A tyrosine, the only one in the site, sat on a strand of the target with a helical face nearby. The target was a PqqD family protein from Bacteroidota, possibly a single domain of it, and the binder was a 125-residue nanobody. Nothing was measured: all structures and binding effects were computational predictions.

Target: MKLRADLVLRTIGSDHMIVDPGQEMVDLSTVYTLNDTAAWLWEQLQGIDFTIASIVELLCQQYEVTEQQALADAETLIKDFEKQGLLEK

Starting nanobody: QVQLVESGGGSVQAGGSLRLSCVASGDIDDNYIMGWFRQAPGKEREGVAALTLRSRSTYYADSVKGRFTVSLDNAKNTVYLQMNSLKPEDTALYYCAAVELKGVVSFGERDFDYWGQGTQVTVSA

Structure prediction before any mutation:
């Protein structure tokens, strides 16, 4: 899996934002906000080919979580990224 | 559970102003995003403004930038939408909405879980 290379994560205050660079129309549905954990993972995963296991390893190294919790969080996050169109095809 | 109650709708002439209020209650904290949406007759519901509770950052649809301002009164758990320079095309049912940020959300209506009943705004020529 890869994150879309055309998306840029920006931090504004304590908010982490991605704006889809859609060329003709900007509306609020093209603005994404990420929590601290999702934003950190975005930065670690940008530009690389990754798997669910890659995310589990990163979460377990950075946070005080079990592998079971990290797996559940990773699966939920990837489902959300896919639903929102944030992954490359 | 989060409960949202809007008020402040009404009728005004073009060029007028209105202030909508949304009182939030229940299990809401600074991980939430509050939004204002509107639905004109025969149209799909569209996002108007959003506010992140943690940073108080605000976001606006292009059609309302410079005319509408969203703000938070944390002491009253109330989000406001100040609408200035109103136009007939601003006529709609206005909704307050909320969602908890659990990873990633967009500011689109389909990501918002909690909704008020709406308050009518009518702008006459």
């Amino acid at each position: 899996m890869k994150l879309r290379a055309d998306l840029v994560l920006r931090t504004i205050g304590s908010d982490h934002m991605i704006v889809d660079p859609g060329q003709e129309m900007v509306d609020l549905s093209t603005v994404y906000t990420l929590n601290d954990t999702a934003a950190w993972l975005w930065e670690q995963l940008q530009g690389i080919d990754f798997t669910i296991a890659s995310i589990v390893e990163l979460l377990c190294q950075q946070y005080e979580v079990t592998e079971q919790q990290a797996l559940a969080d990773a699966e939920t996050l990837i489902k959300d990224f896919e639903k929102q169109g944030l992954l490359e095809k | 559970q989060v409960q949202l109650v809007e008020s402040g709708g009404g009728s005004v002439q073009a060029g007028g102003s209105l202030r909508l209020s949304c009182v939030a209650s229940g299990d809401i904290d600074d991980n939430y995003i509050m939004g204002w949406f509107r639905q004109a007759p025969g149209k799909e519901r569209e996002g108007v403004a959003a506010l992140t509770l943690r940073s108080r950052s605000t976001y606006y649809a292009d059609s309302v930038k410079g005319r509408f301002t969203v703000s938070l009164d944390n002491a009253k758990n109330t989000v406001y939408l100040q609408m200035n320079s109103l136009k007939p095309e601003d006529t709609a049912l206005y909704y307050c909405a909320a969602v908890e940020l659990k990873g990633v959300v967009s500011f689109g209506e389909r990501d918002f879980d909690y909704w008020g009943q709406g308050t009518q705004v009518t702008v006459s020529a």

Numbering runs sequentially along each chain, without an antibody scheme. Initially the binder's CDR3 lay along the strand carrying that tyrosine, the target's Tyr32, while CDR2 gathered around the target's Asp15. Each round changed only the binder and was compared with the parent sequence, meaning the best design so far.

Round 1 put leucine in place of Phe107, a CDR3 residue that packed against the target's Met17, Leu28, Val31 and Thr33 and made a backbone hydrogen bond with Val31. Honestly, the mutant looked like an improvement in the prediction, and it became the parent sequence. Leucine gave up Met17 but kept the rest, and the binder's Ile33 and Tyr59 gained packing on the strand. A smaller hydrophobe may have let the surfaces settle closer.

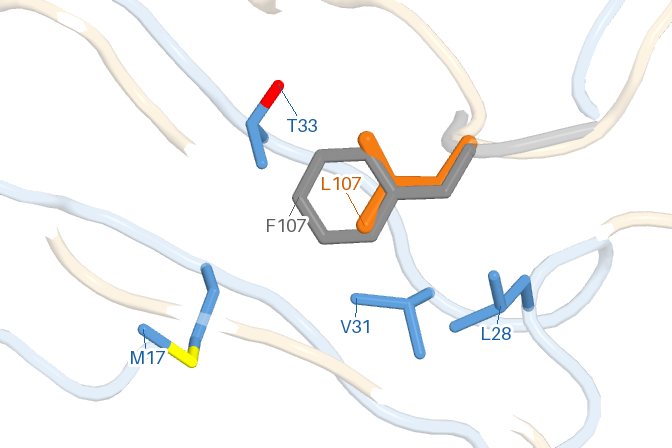
Leucine (orange) in place of Phe107 (gray), with the target's Met17, Leu28, Val31 and Thr33 in blue. Each close-up shows one of several predicted models, with close polar atoms joined by dashes; the discussion ignores those that don't recur across predictions.

Round 2 tried glutamate in place of Ser106, which hydrogen-bonded to the backbone of the target's Ser29 and rested against Tyr32. For the complex, this was computed to be an affinity-reducing change. Glutamate touched both residues but lost the hydrogen bond, probably because it has no donor to replace the hydroxyl.

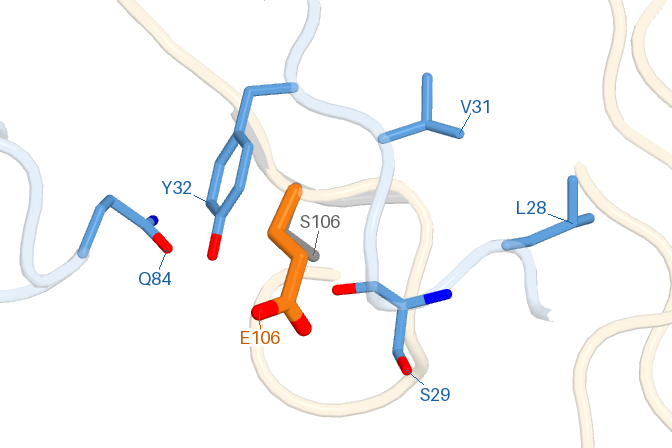
Glutamate in place of Ser106, with the target's Ser29 and Tyr32.

Round 3 put threonine in place of Lys102 and tryptophan in place of Gly103. The lysine had only grazed the target's Asn35 and Asp80, while the glycine paired with the Asn35 backbone. Predicted binding improved, and both changes were carried forward. Thr102 made a backbone hydrogen bond to Asn35. Trp103 kept the pairing, spread across the target's helical residues Thr37, Ala38, Asp73, Thr76, Leu77 and Asp80, and hydrogen-bonded to Thr76. A broad ring with an NH plausibly suited that partly polar surface, though this round alone could not divide the credit.

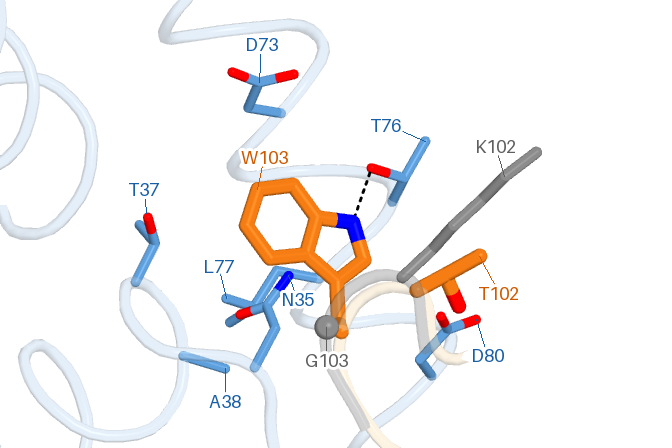
Threonine in place of Lys102 and tryptophan in place of Gly103, with the target's Asn35, Thr76, Leu77 and Asp80.

Round 4 combined glycine in place of Trp103, which covered that helical patch, with lysine in place of Gly108, which brushed the target's Leu28 and Ser29. Bottom line: poorer predicted binding. Position 103 kept only its backbone pairing, and although Lys108 packed on Ser29, the binder's Ser106 lost its hydrogen bond there. Either loss could have mattered.

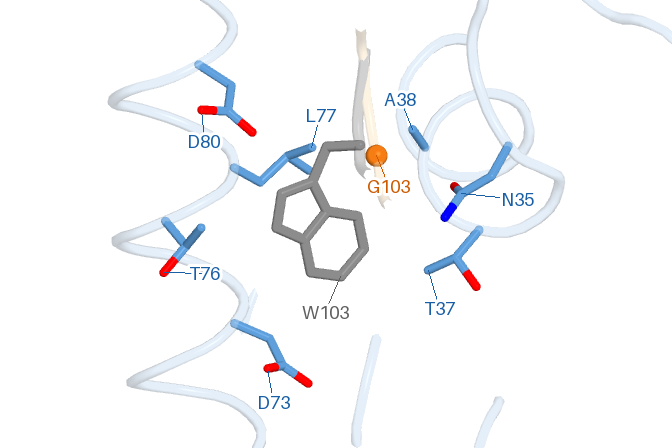
Glycine in place of Trp103, with the target's Asn35, Thr37, Thr76 and Leu77.

Round 5 used threonine in place of Trp103, isoleucine in place of Leu107 and tyrosine in place of Asp111. The first two had gripped the helical patch and the strand, and Asp111 had formed a salt bridge with the target's Lys83 and a hydrogen bond with Gln84. Logged as computed, affinity worsened sharply. No reliable pose emerged, so there were no contacts to read. Disturbing several CDR3 anchors at once was probably too much.

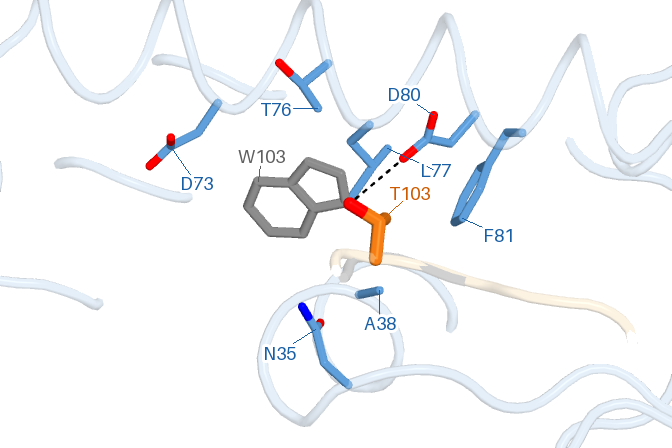
Threonine in place of Trp103, with the target's Asn35, Thr76, Leu77 and Asp80.

Round 6 put lysine in place of Leu101, which packed on the target's Leu34 and Asn35, and arginine in place of Asp111, the partner of Lys83 and Gln84. Versus the parent sequence, this was predicted to be a far weaker binder. Lys101 traded its packing for a salt bridge to the target's Asp15, and Arg111 found no lasting contact, the binder's Glu109 taking over Lys83 and Gln84. The new ion pairs apparently did not make up for the lost contacts.

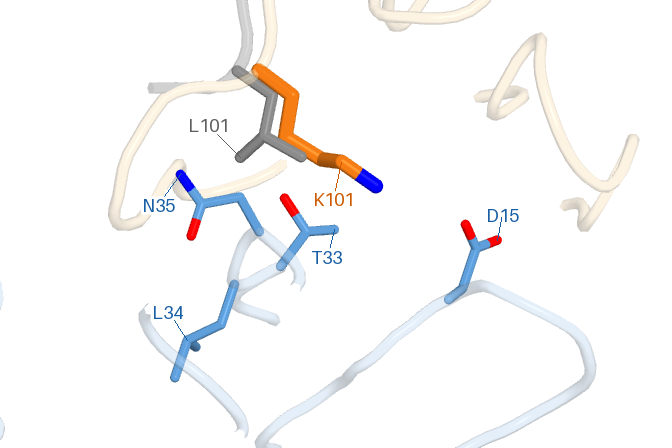
Lysine in place of Leu101, with the target's Asp15, Leu34 and Asn35.

Round 7 tried valine in place of Leu107, which lay against the target's Leu28, Val31 and Thr33. Honestly, the model made this look like a big step backward. Valine kept the backbone bond and most of the packing, missing only Thr33. That seemed little for so large a drop, but a shorter side chain branched next to the backbone may have filled the space poorly.

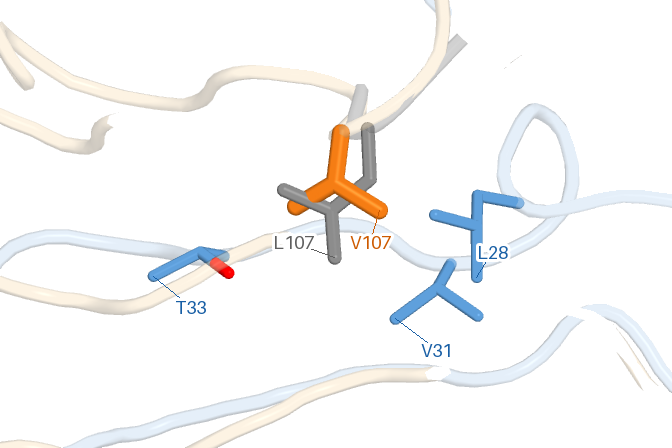
Valine in place of Leu107, with the target's Leu28, Val31 and Thr33.

Round 8 put tyrosine in place of Leu101, the residue against the target's Leu34 and Asn35. In the modelled complex, the change reduced affinity. Tyrosine packed on Thr33 instead, while the binder's Arg54 lost its salt bridge to Asp36 and Leu107 came off Thr33. The ring likely did not fit where leucine had.

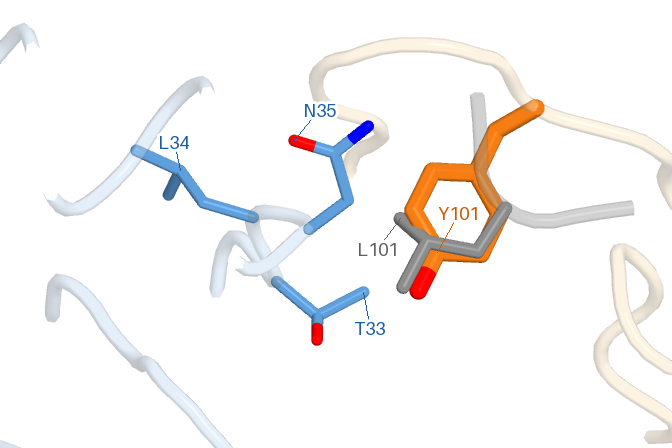
Tyrosine in place of Leu101, with the target's Thr33, Leu34 and Asn35.

Round 9 brought leucine in place of Arg54, tyrosine in place of Ser106 and proline in place of Asp111. Arg54, in CDR2, had bonded to the target's Ser14 backbone and Asp36, Ser106 had met Ser29 and Tyr32, and Asp111 had held Lys83 and Gln84. Binding was predicted to deteriorate badly. Tyr106 kept the Ser29 bond and packed more widely, but Leu54 and Pro111 made no steady contact, and the binder's Asp62 approached the target's like-charged Asp27. Lost polar contacts and repulsion may both have contributed.

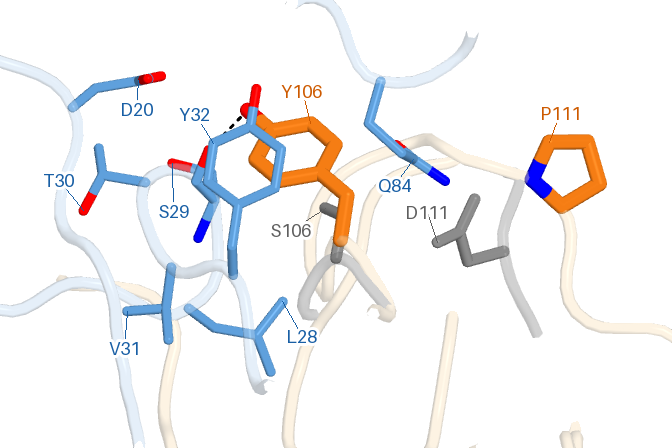
Tyrosine in place of Ser106 and proline in place of Asp111, with the target's Ser29, Tyr32 and Gln84.

Round 10 had asparagine in place of Thr52, asparagine in place of Val104 and phenylalanine in place of Val105. Thr52 had hardly reached the target's Asp15, Val104 had nestled among Tyr32, Leu34, Asp80, Phe81, Gln84 and Leu86, and Val105 had paired with the Thr33 backbone. Bottom line from the calculation: much poorer binding. The complex could not be modelled with confidence. A polar amide in the largely hydrophobic pocket around Val104 was a reasonable suspect, but was never tested alone.

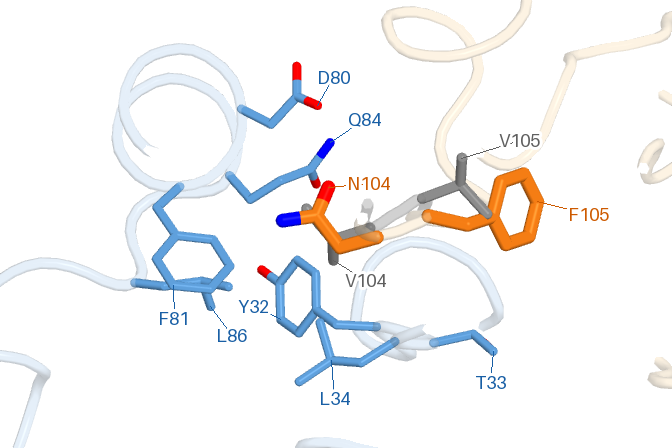
Asparagine in place of Val104 and phenylalanine in place of Val105, with the target's Tyr32, Thr33, Leu34 and Phe81.

Round 11 tested glycine in place of Trp103 by itself, removing the ring that lay over the target's Thr76, Leu77 and their neighbors. The affinity logged by the prediction worsened. The Asn35 backbone pairing survived, but the helical contacts vanished. This isolated the tryptophan as a contributor, most likely through the surface it covered.

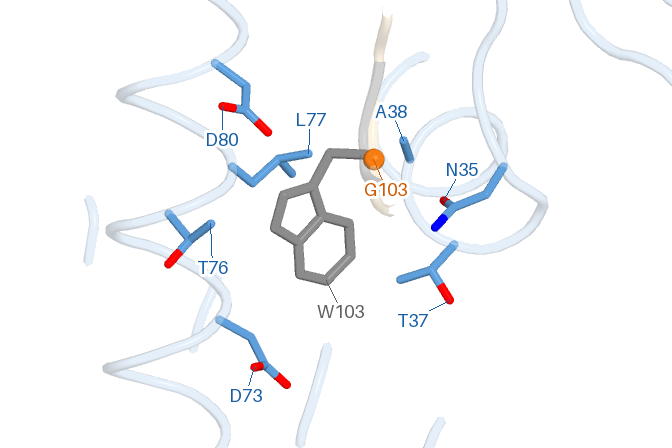
Glycine in place of Trp103, with the target's Asn35, Ala38, Thr76 and Leu77.

Round 12 put phenylalanine in place of Ser106, beside the target's Ser29 and Tyr32. Versus the parent sequence, it was expected to be the weaker binder. Like glutamate, it touched both residues without the hydrogen bond, and like the tyrosine variant, it brought the binder's Asp62 near the target's Asp27. The position seemed to suit something small with a hydroxyl.

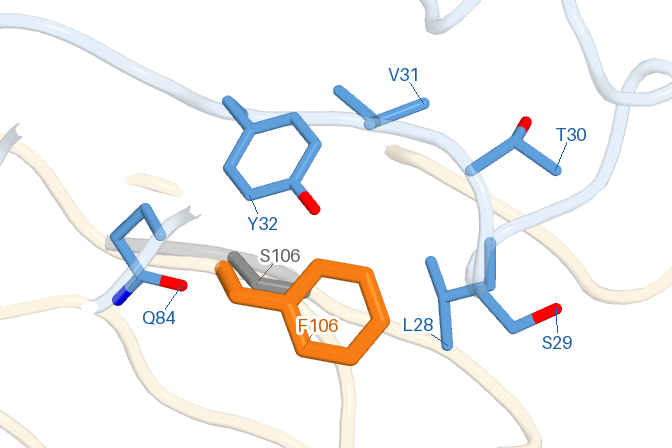
Phenylalanine in place of Ser106, with the target's Ser29 and Tyr32.

Round 13 tried valine in place of Asp111, the residue bonded to the target's Lys83 and Gln84. Honestly, this looked like a step backward in the model. Valine only skimmed Gln84, and the binder's Trp103 lost its packing on Asp80. A nonpolar side chain could replace neither polar bond, which probably explained the result.

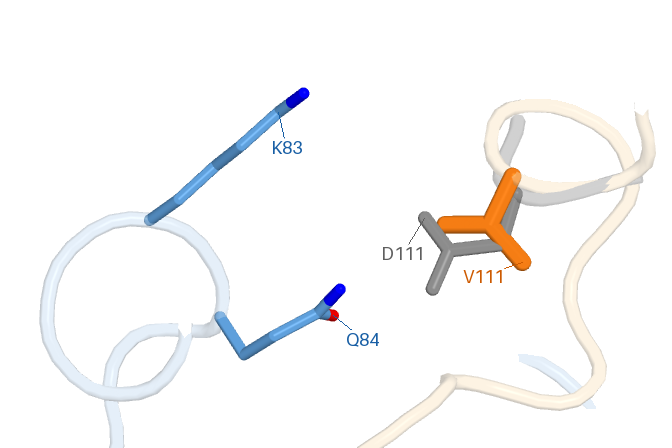
Valine in place of Asp111, with the target's Lys83 and Gln84.

Round 14 combined glycine in place of Arg56, histidine in place of Trp103 and isoleucine in place of Val104. Arg56 had no regular contact, while the other two occupied the helical patch and the pocket by the target's Phe81. For the complex, the set was predicted to reduce affinity. Gly56 stayed out of contact. His103 hydrogen-bonded to Asp73 and Asp80 and packed on Thr76 and Leu77, but left Thr37 and Ala38, and Ile104 lost Gln84. Reduced coverage may have outweighed the new bonds, though no single change could be blamed.

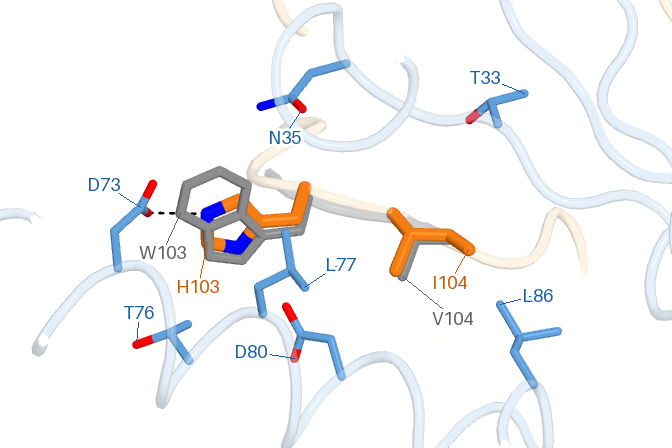
Histidine in place of Trp103 and isoleucine in place of Val104, with the target's Asp73, Leu77, Asp80 and Leu86.

Round 15 put isoleucine in place of Leu107, which packed on the target's Leu28, Val31 and Thr33, and serine in place of Gly108, which lightly touched Leu28 and Ser29. By the prediction, binding deteriorated. Ile107 packed only on Leu28, and its backbone bond moved from Val31 to Ser29. Ser108 leaned on Ser29, which lost its bond to the binder's Ser106. The loop appeared to have slipped, perhaps because isoleucine branches early like valine, or because position 108 needed glycine's flexibility.

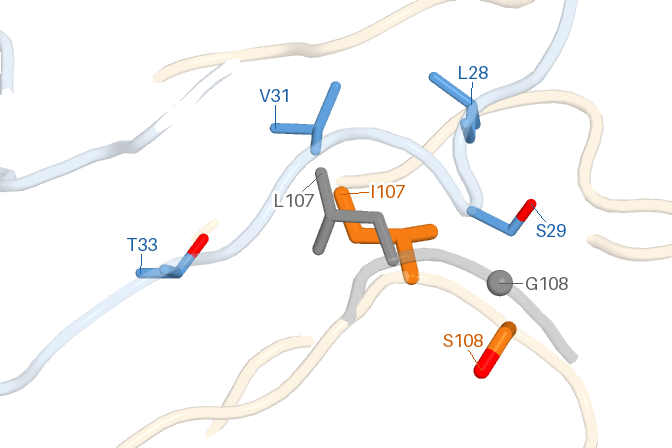
Isoleucine in place of Leu107 and serine in place of Gly108, with the target's Leu28, Ser29 and Val31.

Round 16 tried lysine in place of Arg54, which bonded to the target's Ser14 backbone and Asp36. Bottom line: predicted binding was about the same, and the parent sequence stayed. Lysine kept the Asp36 salt bridge and dropped the Ser14 bond, suggesting that the latter added little.

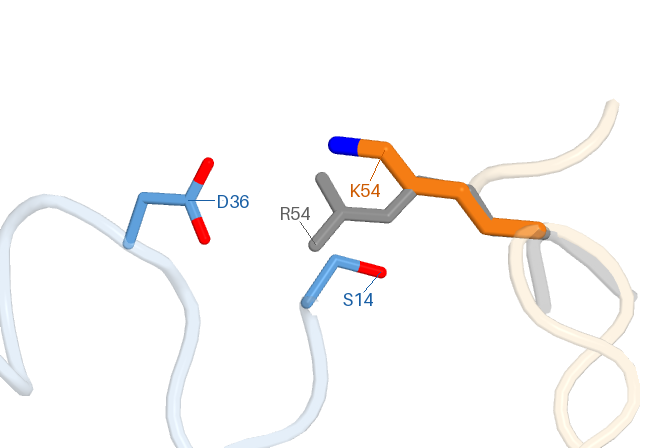
Lysine in place of Arg54, with the target's Ser14 and Asp36.

Round 17 used leucine in place of Thr52, glycine in place of Ser57 and lysine in place of Asp113. Thr52 had grazed the target's Asp15, Ser57 had hydrogen-bonded to it, and Asp113 had no stable contact. Logged as a prediction, affinity improved, and all three changes were kept. Leu52 packed on Asp15, Gly57 scarcely touched it, and Lys113 stayed off the interface. Meanwhile the binder's Arg54 lost its Asp36 salt bridge and Leu107 left Thr33. Snugger packing in CDR2 may have helped, but the contacts did not clearly explain the gain.

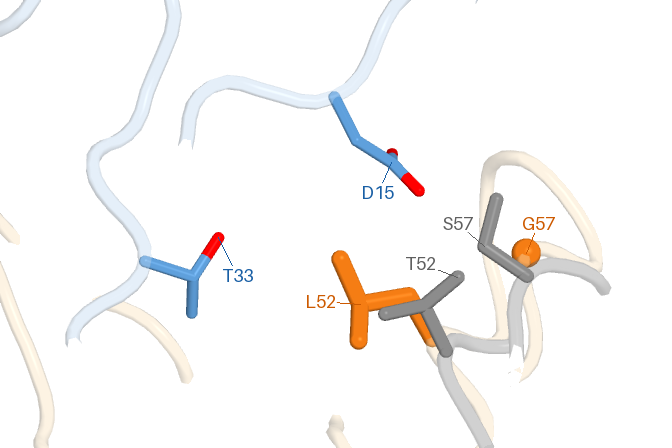
Leucine in place of Thr52 and glycine in place of Ser57, with the target's Asp15 and Thr33.

That variant was the overall best, carrying Leu52, Gly57, Thr102, Trp103, Leu107 and Lys113. It was predicted to bind far better than the starting design, with a confidently modelled interface.

Final nanobody: QVQLVESGGGSVQAGGSLRLSCVASGDIDDNYIMGWFRQAPGKEREGVAALLLRSRGTYYADSVKGRFTVSLDNAKNTVYLQMNSLKPEDTALYYCAAVELTWVVSLGERDFKYWGQGTQVTVSA

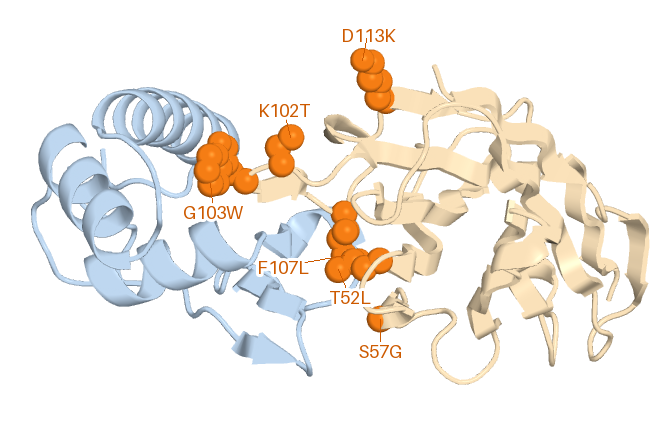
The whole final complex, with the target in pale blue, the binder in pale orange and the side chains that differ from the start as orange spheres.

For this target, the predictions favored a CDR3 whose backbone paired with the target's Asn35, Thr33 and Val31 through binder positions 103, 105 and 107. They favored tryptophan at 103 to cover the helical patch, and leucine at 101 and 107 against the strand. Valine at 104 filled the pocket by the target's Leu34 and Phe81, though it was never varied alone. The preferred polar residues were serine at 106 for the Ser29 backbone and aspartate at 111 near Lys83 and Gln84. Outside CDR3, the binder's Leu52, Ser55 and Tyr59 surrounded the target's Asp15, and the salt bridge from position 54 appeared dispensable.

The predictions argued against shrinking 103, enlarging 106, putting tyrosine at 101, using valine or phenylalanine at 107, or removing the acid at 111. Lysine at 101, isoleucine at 107 and side chains at 108 also fared poorly, but only alongside other changes.